Side-chain replacements in a minibinder against an RsbRD N-terminal domain-containing protein

A largely helical surface that mixes nonpolar side chains with arginine and lysine poses a chemical problem: a binder must cover the nonpolar groups without burying unpaired charges. The surface here belongs to an RsbRD N-terminal domain-containing protein from Streptomyces, and the binder has 67 residues and three helices. All structures and effects on binding are computed estimates, not measurements.

Target sequence: MTAEINTRLLVEILTARRDDFLAQWTRTIGDDLQGRLSLAELGHELGELYEAVLKAISVGGLDGRGEHFGEARGLLIELSRNRARQGFTPTETARSVFALKEVLEPSLAGEAASAQAYRTWRTRW

Starting binder: MSYSEIEEAYEKAIREARELSKTSKGKFSAQEIAKAIEKILRKRGYSDEAIMVVLALVALDLLFEGL

Backbone model:
Amino acid sequence: MTAEINTRLLVEILTARRDDFLAQWTRTIGDDLQGRLSLAELGHELGELYEAVLKAISVGGLDGRGEHFGEARGLLIELSRNRARQGFTPTETARSVFALKEVLEPSLAGEAASAQAYRTWRTRW
Amino acid sequence: MSYSEIEEAYEKAIREARELSKTSKGKFSAQEIAKAIEKILRKRGYSDEAIMVVLALVALDLLFEGL
Repeated sequence: MTAEINTRLLVEILTARRDDFLAQWTRTIGDDLQGRLSLAELGHELGELYEAVLKAISVGGLDGRGEHFGEARGLLIELSRNRARQGFTPTETARSVFALKEVLEPSLAGEAASAQAYRTWRTRW
Repeated sequence: MSYSEIEEAYEKAIREARELSKTSKGKFSAQEIAKAIEKILRKRGYSDEAIMVVLALVALDLLFEGL
């Protein structure tokens, strides 16, 4: 069994399930933030980040340190600064990005790539 | 906060997180890793803003490695 992540399939899933994943992601963060941000405001921020991540994957694959993630990184820096001004903690802010992984993981858990991507992550750490 | 300051904190954070992961007999959750990185960076004197940015960037790098 290969550690192969089919980038085309991932892009297709992220595109087809955009509204659903974005709603789940937004709700998860909204619940964690206990109403300190409106769901509409939060949904807009997360929607921009989601599109930037999807675009980056479409162009250059899954290397988050790659230059193709520059837009996503810029949005994340700005989001982080906004959260600091709003009084959120660093862990609360990072939760936003980790929550996306939690939203995506069940949809991708049946793929052989999920198990191998986990092993790859572990060996890099 | 400058880009080079963020990059320095990020590289430090990744290195420390890898040490924690290698020595753990169990798996750390993403939130547990983030809390550990926050503690390390705060001990080193980085600002809340720098820590926030670094944790968000680490989370982005790890987003697809566990999928």

Each design is built on and compared with the baseline, the best binder so far. Residues belong to the binder unless labelled as target residues.

Modeling suggests that, with Ala30 to Asp and Phe64 to Met, the binder gains affinity. Asp30, in helix 2, still touches target Phe98 and adds a salt bridge to target Lys101, which loses its hydrogen bond to the binder backbone. In helix 3, flexible Met64 keeps target Val53, Ile57 and Leu62 and adds target Gly64 and Phe69, while Leu67 takes over target Leu10. Either replacement could be responsible, and both are kept.

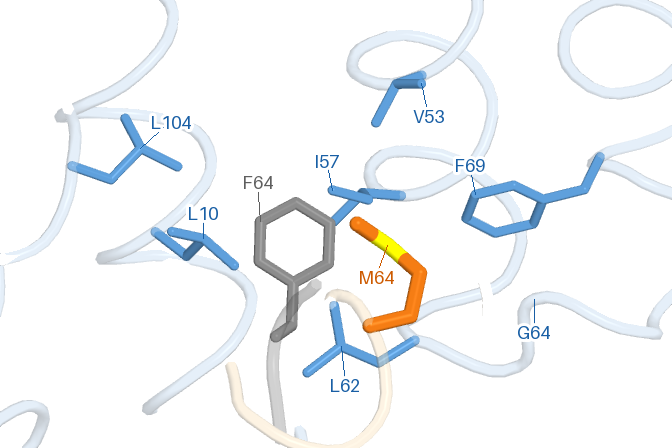
Phe64 to Met (old side chain gray, new orange) with target Val53, Ile57, Leu62 and Phe69 (blue). These views use one predicted model apiece and draw its polar contacts as dashes; the discussion ignores those that don't recur across predictions.

With Glu7 to Asp, Gln31 to Glu and Leu63 to Met, predicted engagement of the target is essentially unchanged. Asp7 has no steady partner, Glu31 pairs with target Arg95, and Met63 adds target Val97 to the leucine's contacts with target Leu100 and Lys101. Position 63 apparently accepts another nonpolar chain, but the baseline stands.

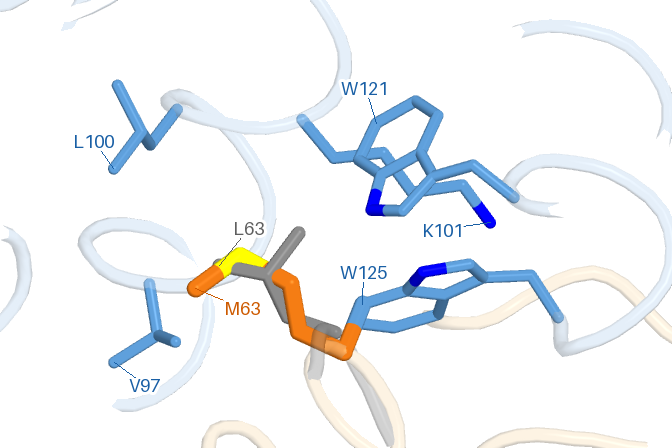
Leu63 to Met with target Val97, Leu100 and Lys101.

The prediction for Glu11 to Tyr with Ser21 to Asn is no appreciable change. In helix 1, Tyr11 gives up a salt bridge to target Arg65, and Asn21 finds no lasting contact. The bridge seems dispensable; neither replacement is kept.

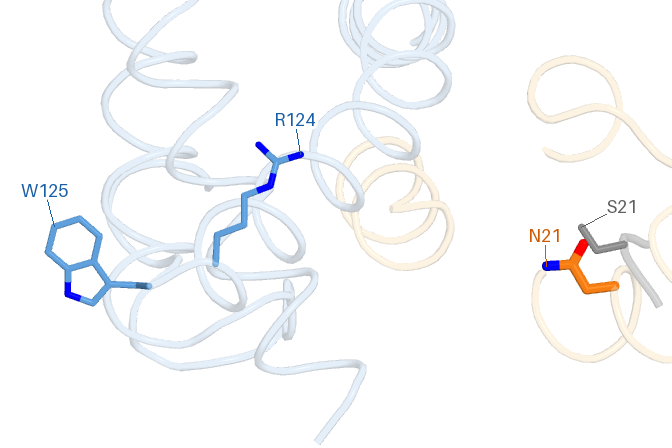
Ser21 to Asn with target Arg124 and Trp125.

Upon Ala34 to Val and Leu63 to Arg, modeled affinity falls sharply, and both are dropped. The variant cannot be placed reliably on the target. Arginine may bring charge to where leucine lay against target Leu100, or valine may crowd target Phe98.

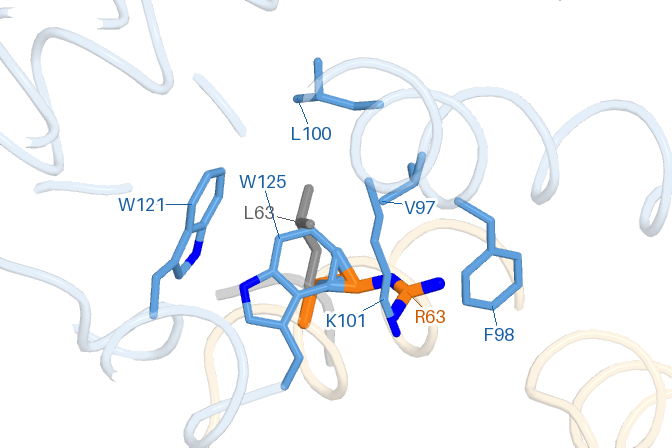
Leu63 to Arg with target Val97, Phe98, Leu100 and Lys101.

Engagement by the variant with Ser21 to Asp, Asp61 to Glu and Glu65 to Leu is expected to stay level. Asp21 reaches target Trp125, the longer Glu61 rests on target Arg65, and the Leu65 backbone hydrogen-bonds to target Arg124. These contacts may be too exposed to add much, and the baseline is retained.

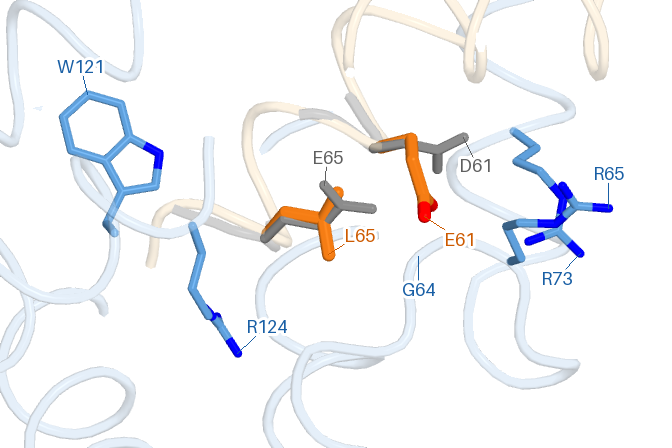
Glu65 to Leu and Asp61 to Glu with target Arg65 and Arg124.

For Glu38 to Gln, Leu63 to His and Glu65 to Tyr, the predicted result is a loss, and none is kept. No dependable bound structure emerges. A polar residue at 63 is again suspect, although Glu38, which lay against target Pro90, also loses its charge.

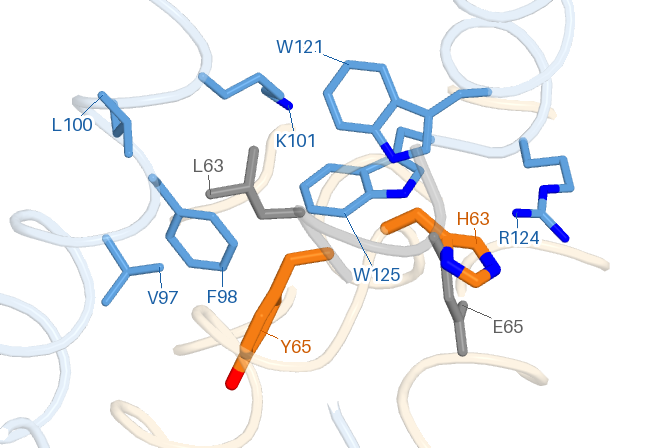
Leu63 to His and Glu65 to Tyr, laid onto the earlier design's pose, with target Leu100, Lys101 and Arg124.

With Tyr10 to Trp and Ala56 to Asn, the binder roughly retains its modeled affinity. The larger Trp10 spans target Arg65 and Arg73, while Asn56 meets target Leu76 and hydrogen-bonds to target Ser80. Met52 loses its own contact with that serine, possibly offsetting the additions. The baseline stays.

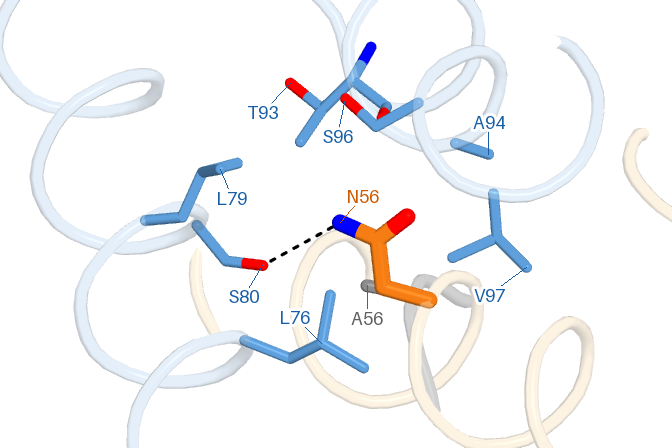
Ala56 to Asn with target Leu76, Ser80 and Val97.

Predicted engagement after Glu11 to Tyr and Ala59 to Phe is much as before. Tyr11 now hydrogen-bonds to target Arg65, and Phe59 touches target Val97 and Phe98, as alanine already does. The ring finds no new partner, and Met52 and Leu57 shed contacts. Neither replacement is adopted.

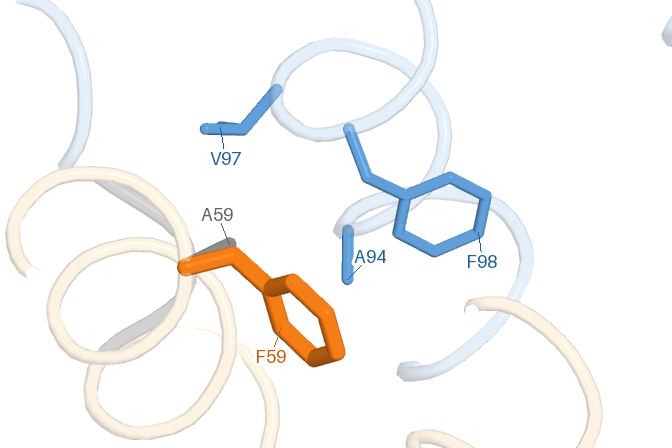
Ala59 to Phe with target Ala94, Val97 and Phe98.

The computed outcome of Lys27 to Glu, Gln31 to Val and Met52 to Lys is weaker binding, so the baseline holds. Positions 27 and 31 make little or no contact. Lys52 hydrogen-bonds to the target Phe88 backbone but abandons target Ser80 and Thr93, among others, suggesting that a charged tip poorly replaces methionine's packing.

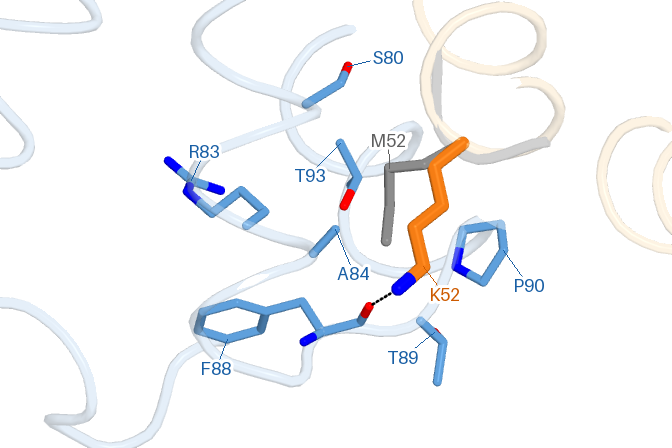
Met52 to Lys with target Ser80, Phe88, Pro90 and Thr93.

Modeling indicates that Val53 to Ile with Gly66 to Trp raises affinity, and both enter the baseline. Ile53 remains on target Ile77. Near the end of helix 3, where glycine only grazed the target, Trp66 covers target Met1, Lys101, Leu104, Glu105 and Leu108. Added nonpolar surface at either position may contribute.

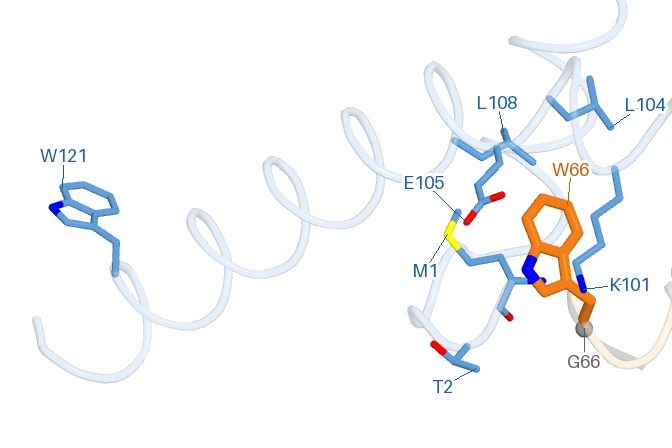
Gly66 to Trp with target Lys101, Leu104, Glu105 and Leu108.

With Asp30 to Ala, Leu57 to Lys and Leu67 to Tyr, predicted engagement wanes severely, and all are discarded. The bound arrangement is uncertain. Ala30 cannot pair with target Lys101, Lys57 might be repelled by target Arg73, and Tyr67 might not fit against target Leu10 and Leu62.

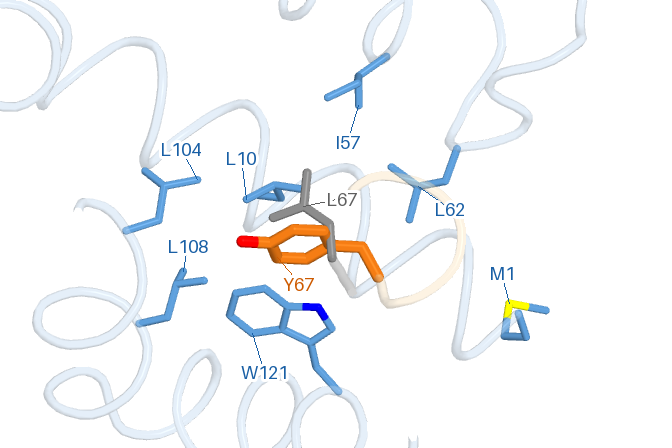
Leu67 to Tyr with target Leu10, Ile57 and Leu62.

The prediction for Ser29 to Thr, Gln31 to Thr and Met52 to Thr is a gain, and all are carried forward. Thr29 has no steady partner, and Thr31 eases away from target Arg95. Compact Thr52 keeps target Ser80, Pro90 and Thr93, while Glu38 gains a hydrogen bond to the target Thr91 backbone. Shorter side chains may let the helices seat better.

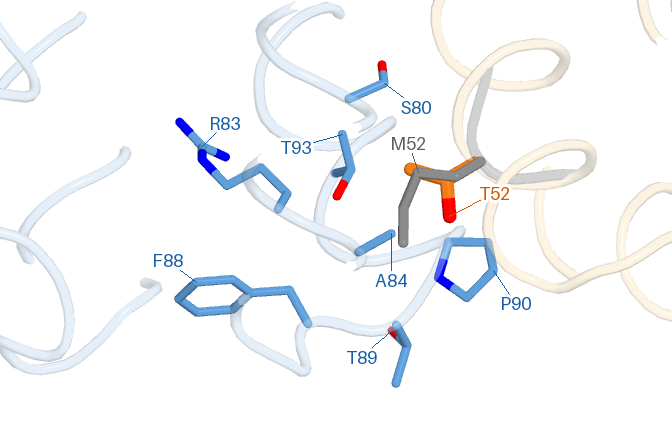
Met52 to Thr with target Ser80, Pro90 and Thr93.

Upon Met1 to Ser and Asp48 to Lys, modeled affinity rises, giving a new baseline. Asp48 only brushed target Pro90, whereas the longer lysine lies against it and donates a hydrogen bond to the target Phe88 backbone. That reach is a plausible cause, though Ser1, which lacks stable contacts, is not tested separately.

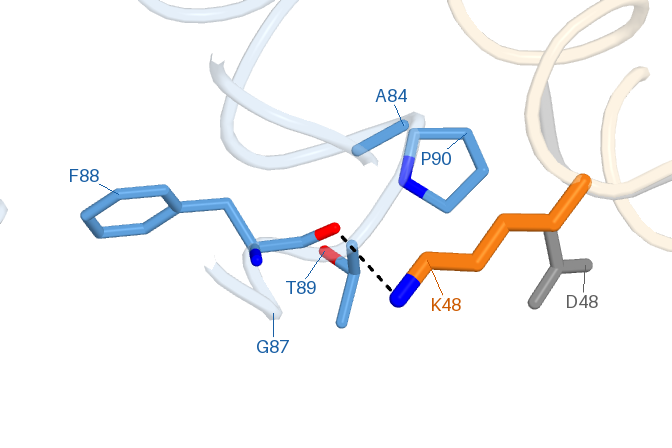
Asp48 to Lys with target Phe88 and Pro90.

Engagement by the variant with Asp30 to Trp, Ala34 to Tyr and Leu55 to Asp is predicted to weaken, and it is set aside. Both rings find packing partners, but the salt bridge to target Lys101 and the Glu38 bond to the target Thr91 backbone disappear. Asp55 also trades packing against target Pro90 for a charge that may be costly to bury.

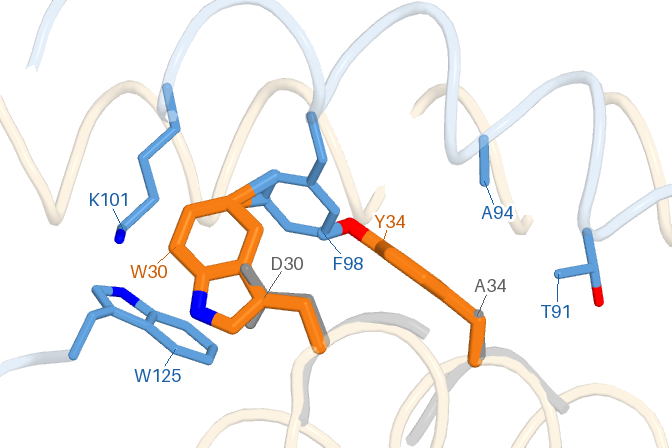
Asp30 to Trp and Ala34 to Tyr with target Ala94, Phe98, Lys101 and Trp125.

For Arg44 to Gln, Leu62 to Val and Trp66 to Ser, the computed result is a gain, and all are kept. Gln44 has no regular partner, Val62 stays on target Phe98, and Ser66 retains only target Lys101. The contacts do not explain the improvement, but the tryptophan is evidently not essential.

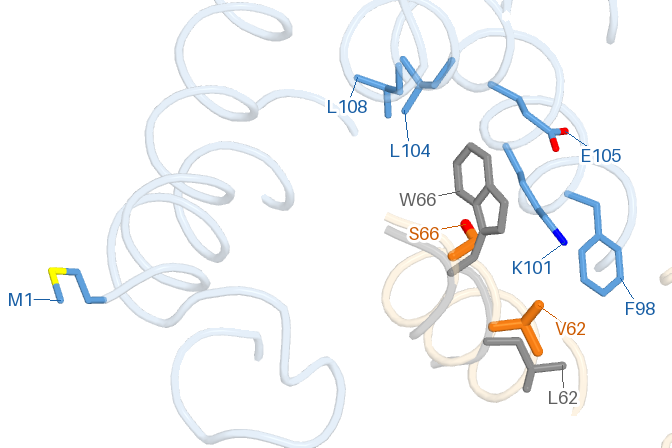
Trp66 to Ser and Leu62 to Val with target Phe98, Lys101 and Leu104.

Modeling suggests that Glu16 to Leu, Leu20 to Ile and Lys35 to Ala together increase affinity, and they join the baseline. Positions 16 and 20 make no steady contact, and position 35 skims target Thr91 before and after, so the interface offers no clear explanation.

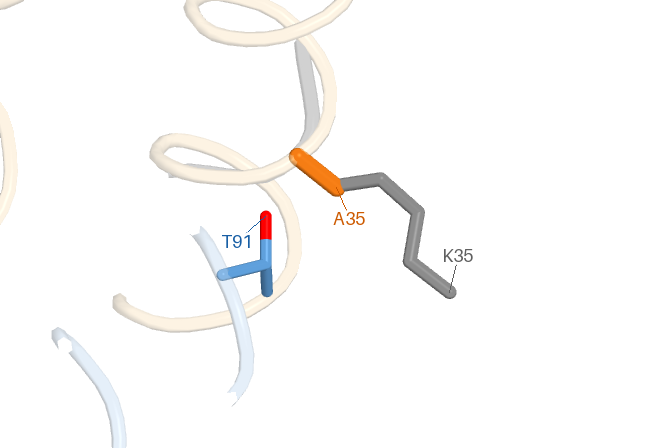
Lys35 to Ala with target Thr91.

With Leu55 to Ser and Glu65 to Asn, predicted engagement persists about unchanged. Ser55 still meets target Pro90, Asn65 finds no partner, and Ala59 gains target Ala94. A small neutral residue seems tolerable at 55, but neither replacement is kept.

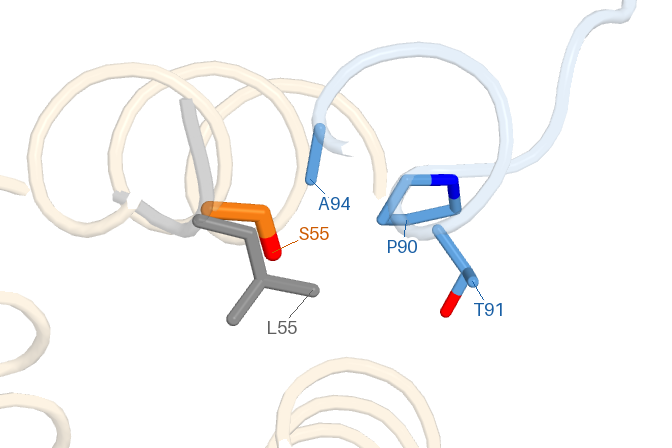
Leu55 to Ser with target Pro90, Thr91 and Ala94.

The best design overall is the baseline that acquires Leu16, Ile20 and Ala35. It also carries Ser1, Thr29, Asp30, Thr31, Gln44, Lys48, Thr52, Ile53, Val62, Met64 and Ser66. Its interface is modeled with confidence, and its predicted binding is far better than that of the starting binder.

Final binder: SSYSEIEEAYEKAIRLAREISKTSKGKFTDTEIAAAIEKILRKQGYSKEAITIVLALVALDVLMESL

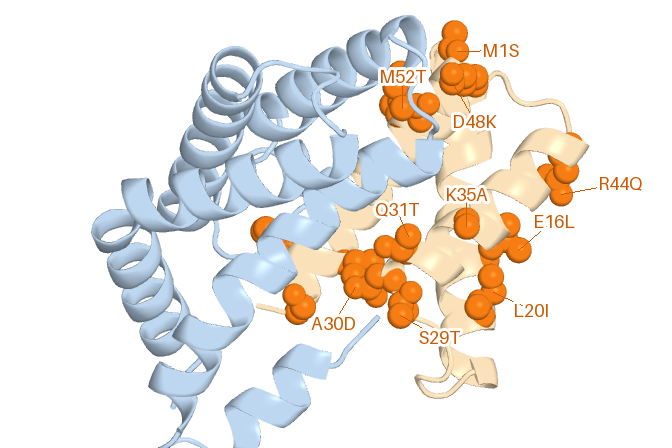
The final complex, with the target pale blue, the binder pale orange and side chains that differ from the start as orange spheres.

The predictions favor a mostly nonpolar face on helix 3. Ile53, Leu57 and Leu60 cover the area around target Leu76 and Ile77, and Ala59, Val62 and Leu63 cover target Val97, Phe98 and Leu100. Met64 and Leu67 occupy the patch around target Leu62. Polar groups flank this face: Asp30 pairs with target Lys101, Glu38 bonds to target Thr91, and Lys48 reaches the target Phe88 backbone, with a compact, uncharged Thr52 nearby.

The predictions appear to disfavor arginine or histidine at 63, lysine at 52 or 57, aspartate at 55 and loss of Asp30, although each is seen only alongside other replacements. Larger rings and extra contacts do not reliably improve predicted binding.